# Reshaping a minibinder against a DUF177 protein

The target is a DUF177 domain-containing protein from Bacteroidota.

Target sequence, possibly one domain of the protein: MKALKPFNIAFVGLSGGEHEFNFELDDNFFACFEGSEIVKAKLKGKLILNKKSNMMDLDFYIDGQVELECDRCLEPFWHTMDLHRALYVKYGDRREEQSDEVTIIPATESHIEVAQYFYEFIALGLPAKKVHDEDETGTPECDPTIISQIEKYMPGKGDKSESKDDKPSDGRWDALKDIKFN

Starting binder sequence: VSRKTKRKRLRRMIKMRSIFHELKKAAKEVLKRALKEGDEELAKIALAMLNIILEAKYEFEKQ

Here is the predicted structure of the unmutated complex.
């Protein structure tokens, strides 16, 4: 994947101390990860690699926006992310993820692929419920027409006005036609 | 080995989120088709499927 080539960090030739690497985490980046919930993104990634004698400290910084689909109204919205995650890389005989913060790579390695770490930290940083933000009054920013129409069709609504033999010109259909699908 | 690393468990969570996302996409495609064809009953079924998928996802993520 050409989009991921910059994420393969050649650490062997680096001097001791901190080194900064900057990345664009955009649509092309997420296209490399099968099953990604994210398709459109405007994220910036920064890696601070602190090279020590027997290990490396990796600090990942991710900020910007990703486009998500609202669980409530099914329309897209931009979600803001501002993340910091740490990873400690040690050398050993075999590649091993010793803990969620510690990874072991073979002592013979000269490069470390960091694209997967960026992706995983972003994916795990997404909220469980993906919904539009609320406005200043606490009202969700979803289109209220779409919300009203979706709620009328939802099972278990308990609406006695709902009938199996609905009229032909029910406006609920019109509102649903405007829902974007991604 | 069964509780080896939190990262392995978190990576499994990402995979499960991807599966729920694909199920949601499939249900939305059914909804899109139902709306184009004016099939109101199929649209209701598609929305019911979406609700079930989301509830299952939220229950999974509570763990």
């Amino acid at each position: 994947m050409k989009a991921l080539k910059p994420f393969n960090i050649a650490f062997v030739g680096l001097s001791g101390g901190e080194h900064e690497f900057n990345f664009e985490l955009d649509d092309n980046f997420f296209a490399c990860f099968e099953g990604s919930e994210i398709v459109k993104a405007k994220l910036k990634g920064k890696l601070i690699l602190n090279k020590k004698s027997n290990m490396m400290d990796l600090d990942f910084y991710i900020d910007g926006q990703v486009e998500l689909e609202c669980d409530r109204c099914l329309e897209p919205f931009w979600h803001t992310m501002d993340l910091h995650r740490a990873l400690y890389v040690k050398y050993g005989d075999r590649r091993e993820e010793q803990s969620d913060e510690v990874t072991i790579i073979p002592a013979t390695e000269s490069h470390i692929e960091v694209a997967q770490y960026f992706y995983e930290f972003i994916a795990l940083g997404l909220p469980a419920k993906k919904v539009h933000d609320e406005d200043e009054t606490g009202t969700p920013e979803c289109d209220p027409t779409i919300i009203s129409q979706i709620e009328k069709y939802m099972p278990g609504k308990g609406d006695k006005s709902e009938s199996k033999d609905d009229k032909p010109s029910d406006g609920r259909w019109d509102a649903l036609k405007d829902i974007k699908f991604n | 080995v069964s509780r080896k690393t939190k990262r392995k468990r978190l990576r499994r969570m990402i995979k499960m989120r991807s599966i729920f996302h694909e199920l949601k996409k499939a249900a939305k495609e059914v909804l899109k088709r139902a709306l184009k064809e004016g099939d109101e009953e199929l649209a209701k079924i598609a929305l019911a499927m979406l609700n079930i998928i989301l509830e299952a996802k939220y229950e999974f993520e509570k763990q």

Nothing here is measured in a lab: every structure and every effect comes from computational prediction.

## Helix 1 and the start of helix 2

The first variant, R17M, is predicted to be harmless but no improvement. The binder's Arg17, on helix 1, hydrogen-bonds to the backbone of target Ala123, whereas methionine only grazes target Ala123 and Leu124. The binder also shifts, and its Lys24 gains a salt bridge to target Glu37, which may offset the lost bond. The starting sequence remains the working design.

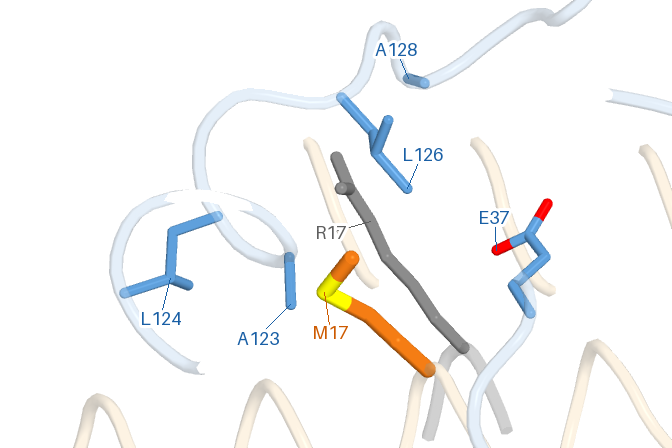
R17M near target Ala123 and Leu124, with the old side chain in gray, the new one in orange and target residues in blue. In every panel, a dashed line is a polar contact in that particular model; a bond that most other predictions lack is treated as absent in the text.

K6E with E40D is predicted to stabilize the complex, and both swaps enter the working design. Binder position 6 still rests against target Asp100. On helix 2, the shorter Asp40 keeps the hydrogen bond and packing with target Tyr153 but no longer reaches target Trp173. The binder resettles so that its Arg7 meets target Tyr117 and its Lys24 lies against target Glu69, bonding to that residue's backbone. The gain may come from this new seating, though neither swap can be credited alone.

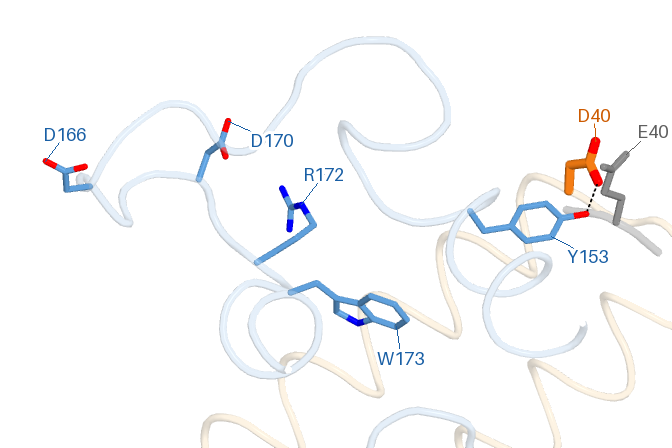
E40D with target Tyr153 and Trp173.

With S18H, the binder is predicted to bind more weakly, so its Ser18 stays. Serine sits against target Gly35 and hydrogen-bonds to its backbone. Histidine does both and adds a bond to target Tyr119, so the local contacts don't explain the result. Farther along the helix, binder Lys24 loses its packing against target Glu69.

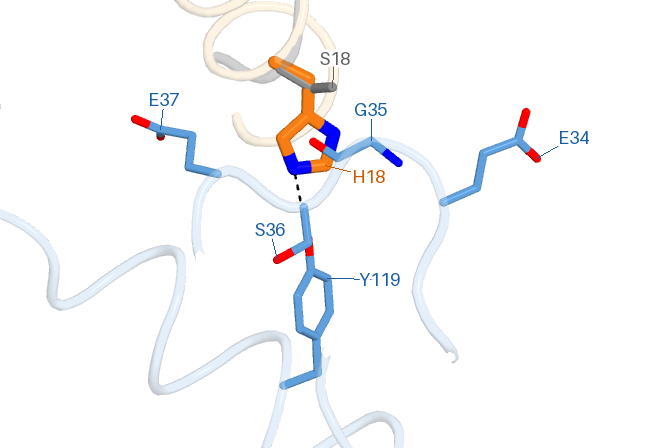
S18H beside target Gly35, Ser36 and Tyr119.

The predicted effect of I14L with L47E is negative, and neither is kept. Leucine at binder position 14 touches the same target residues as isoleucine: Glu120, Ala123 and Leu124. Binder Leu47 lies against target Ile150 and Tyr153, while glutamate trades Ile150 for Met154. Burying a carboxylate among these largely nonpolar side chains is a plausible cost, though it isn't tested alone. The binder also loses contacts from Glu6 to target Asp100 and from Lys24 to target Glu69.

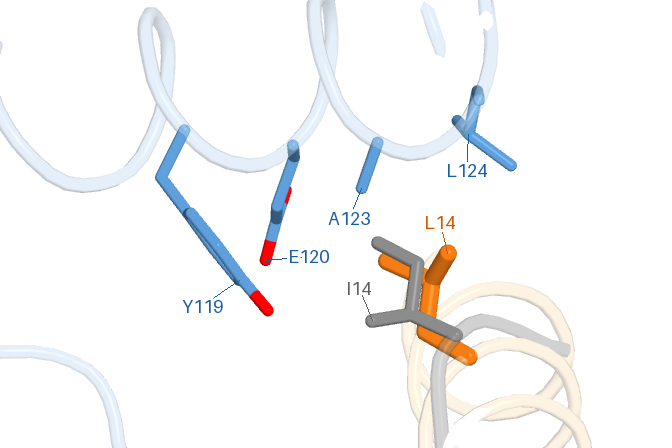
I14L among target Glu120, Ala123 and Leu124.

M13G is predicted to be harmful and is dropped. Binder Met13 leans on target Leu124, and glycine makes no lasting contact. Removing a hydrophobic contact probably hurts, and glycine's flexibility may also loosen helix 1.

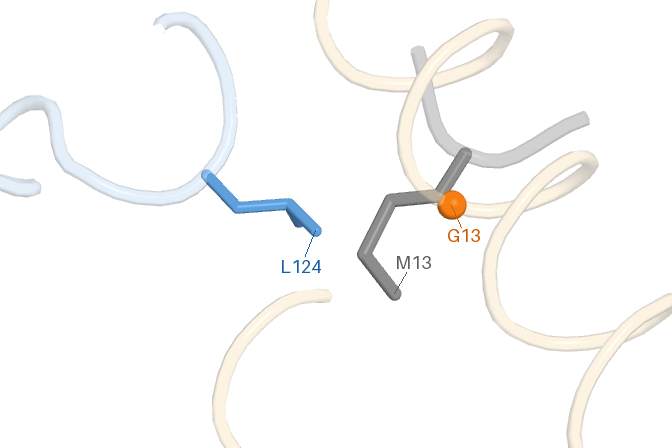
M13G next to target Leu124.

## The acidic patches and the Tyr153 helix

Together, R7T and K44M are predicted to destabilize the complex, so the working design stands. Binder Arg7 stretches along target Glu97, Asp100 and Tyr117, forming salt bridges to Glu97 and Glu120. Threonine replaces all this with hydrogen bonds to the backbone of target Ser99 and Asp100. Binder Met44 still touches target Tyr153, as lysine does, while binder Glu6 and Lys24 again lose contacts. I suspect the missing charge at position 7, but the pair cannot be separated.

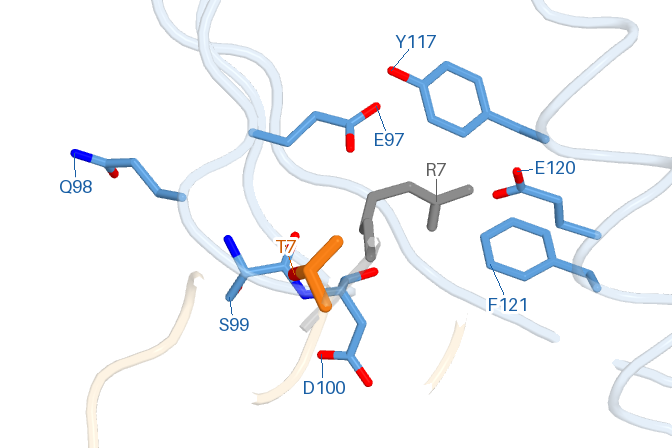
R7T with target Glu97, Ser99, Asp100, Tyr117 and Glu120.

A variant carrying R11A, K28R and A43V is predicted to bind more weakly and is set aside. Alanine removes binder Arg11's salt bridges to target Glu97 and Glu120. Binder Arg28 reproduces lysine's contacts with target Glu69 and Leu74, and binder Val43 meets target Tyr153 as alanine does. Some packing also disappears at binder Arg7, Lys24 and Leu35. Leaving the two glutamates without a partner at position 11 looks the likeliest cause.

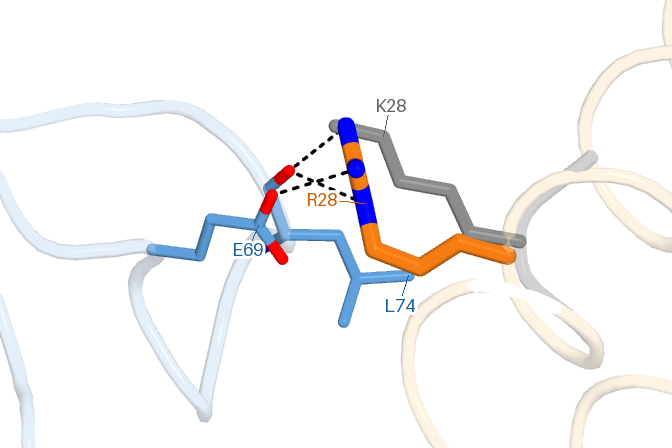
K28R beside target Glu69 and Leu74.

L35M is predicted to be helpful and joins the working design. Binder Leu35 touches only target Tyr153, while methionine reaches Gln149 as well, one turn along the same target helix. The longer, unbranched side chain seems to cover this surface better. The gain comes even though binder Glu6 loses touch with target Asp100.

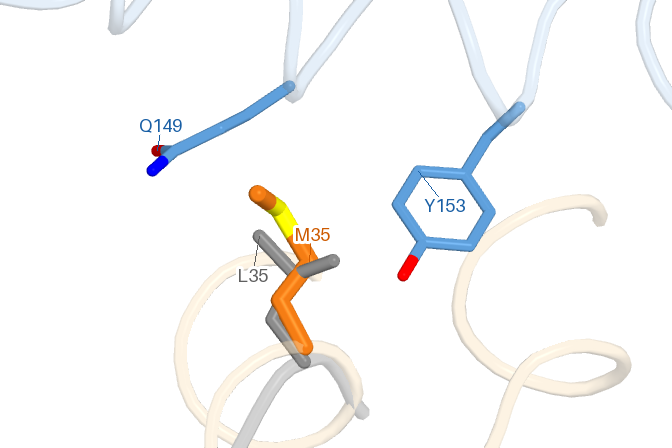
L35M with target Gln149 and Tyr153.

For R11Q with K28R, the predicted effect is neutral, and neither is carried forward. Binder Gln11 gives up arginine's salt bridge to target Glu97 but hydrogen-bonds to target Glu120. Binder Arg28 keeps the bridge to target Glu69 and loses the bond to target Leu74's backbone, and binder Lys24 loses its bridge and packing with Glu69. Set beside the R11A variant, this suggests that a polar contact at position 11 may be enough, although the two variants differ elsewhere too.

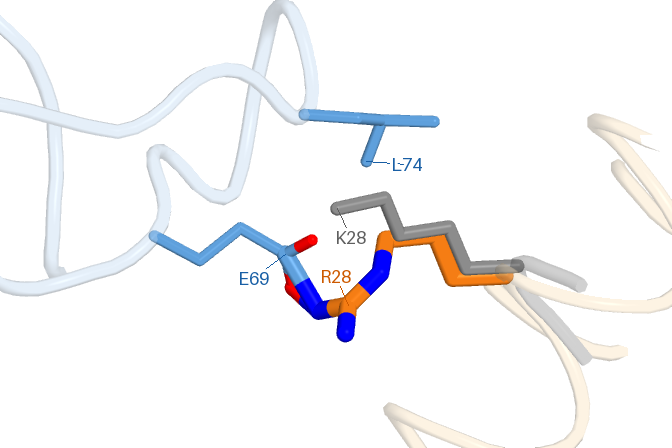
K28R with target Glu69 and Leu74.

Combining M13I, K44R and K62Q gives a binder predicted to bind more tightly, and it becomes the working design. Binder Met13 by now only brushes target Leu124, whereas isoleucine settles against it. Binder Arg44 stays on target Tyr153, and position 62 has no steady contact before or after. The binder's Arg17 gains a bond to target Leu124's backbone, while its Arg7 loses packing against target Asp100. A closer fit around Leu124 is a reasonable explanation, but no single swap is isolated.

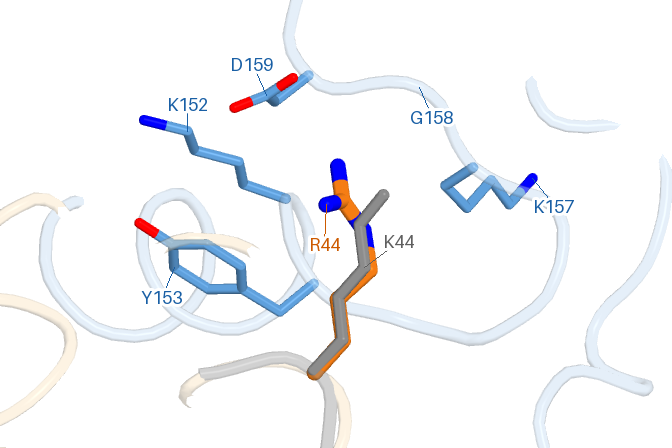
K44R near target Lys152 and Tyr153.

## Outlying positions and the target's loops

E37A is predicted to make no real difference and is not kept. Neither glutamate nor alanine at binder position 37 holds a contact with the target, which probably explains the indifference. Binder Arg7 regains its packing against target Asp100, without evident benefit.

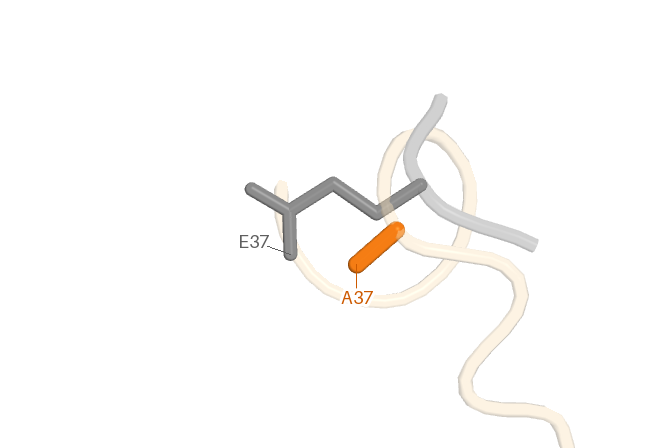
E37A on the binder, with no target residue close enough to draw.

L10M with A56S is predicted to be harmless, but brings no gain and leaves the working design unchanged. Binder Met10 covers target Asp100 and Leu124 just as leucine does, and position 56 makes no steady contact either way. One hydrophobic side chain apparently stands in for another, and a lost contact between binder Ile52 and target Leu176 is tolerated.

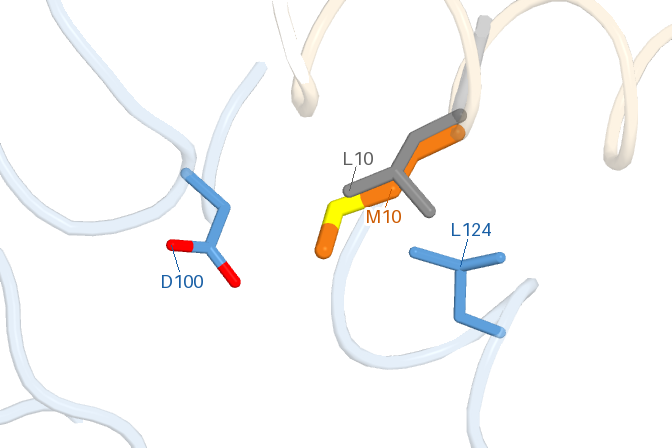
L10M with target Asp100 and Leu124.

I19E, H21D and Y58D together are predicted to destabilize the complex, and all are discarded. Binder Tyr58 hydrogen-bonds to target Asp71 and lies against target Ala128 and Lys129; aspartate does none of this. Binder His21 rests on target Glu37, so aspartate there brings two negative charges together. Position 19 has no steady contact in either form. Elsewhere, binder Lys28 and Leu31 gain contacts while Ile13, Lys24 and Leu50 lose some. Both the missing ring and the repulsion could contribute.

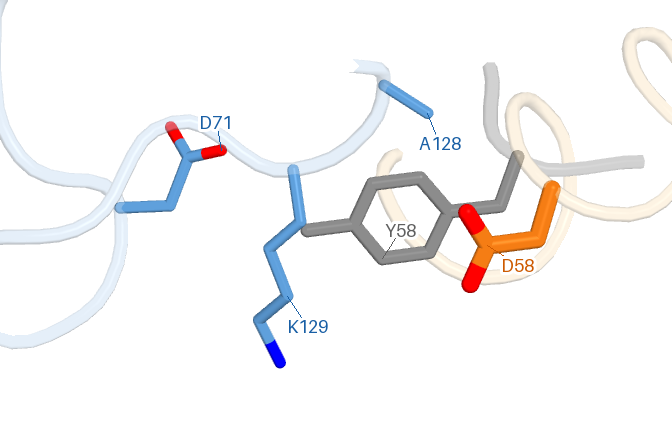
Y58D near target Asp71, Ala128 and Lys129.

S18E has a neutral predicted effect, so the binder keeps Ser18. Glutamate still touches target Gly35 but exchanges the backbone hydrogen bond for one to target Tyr119. Binder Arg7 picks up packing against target Asp100, and binder Ile52 leaves target Leu176. Histidine also reaches Tyr119, so that bond alone seems to offer no advantage, and glutamate's tolerance argues against a strict need for a small residue.

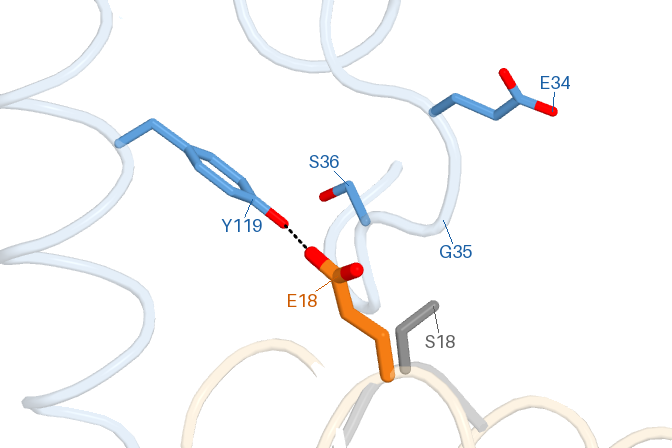
S18E beside target Gly35 and Tyr119.

The combination of R17Q, M35L and A56E is predicted to be harmful and is not adopted. Binder Gln17 loses arginine's bonds to the backbone of target Ala123 and Leu124, only skimming Ala123. Binder Leu35 gives up target Gln149, position 56 still has no steady contact, and Arg7 regains packing against target Asp100. Undoing the helpful L35M probably accounts for some of the loss. Position 17's share is less clear, since methionine is tolerated there in the starting design.

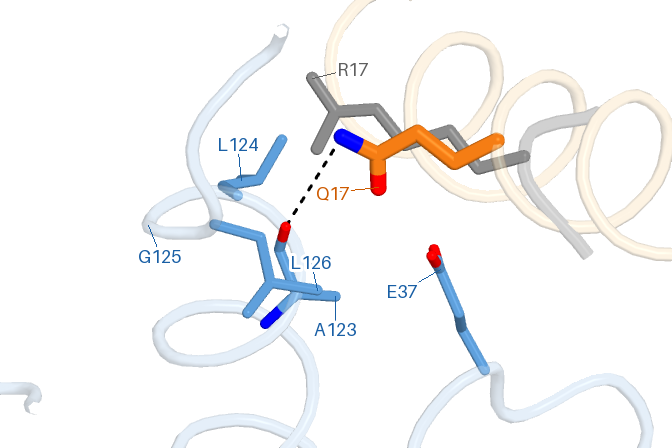
R17Q near target Ala123 and Leu124.

## The interface as a whole

The best design carries K6E, M13I, L35M, E40D, K44R and K62Q, and their combined predicted effect relative to the start is strongly positive. Its interface is modelled with confidence.

Final binder sequence: VSRKTERKRLRRIIKMRSIFHELKKAAKEVLKRAMKEGDDELARIALAMLNIILEAKYEFEQQ

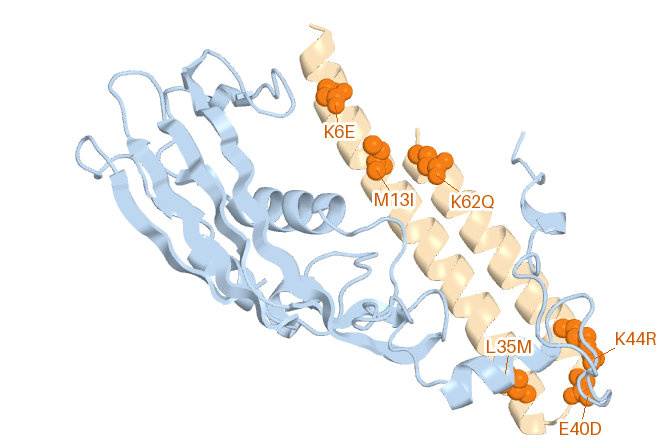
The whole final complex, with the target in pale blue, the binder in pale orange and side chains that differ from the start as orange spheres.

The predictions favor a binder that meets this target's acidic patches with long, basic side chains. Binder Arg7 and Arg11 face target Glu97 and Glu120, although glutamine may serve at 11. Binder lysines 24, 28, 32 and 57 face target Glu69, Asp71 and Glu75. The binder's Arg17 and Ser18 add bonds to the target backbone but appear more replaceable.

They also favor hydrophobic cover at two sites: binder Leu10, Ile13 and Ile14 around target Leu124, and binder Met35, Ala43 and Leu47 around target Tyr153, flanked by binder Asp40 and Arg44. Methionine at 35 is the only gain traced to a single swap. At binder position 58, tyrosine supplies both a ring for target Ala128 and Lys129 and a hydrogen bond to target Asp71.

The predictions disfavor glycine at binder position 13 and histidine at 18. Less certainly, because these swaps come in groups, they argue against short side chains at 7 and 11 and against acidic ones at 21, 47 and 58.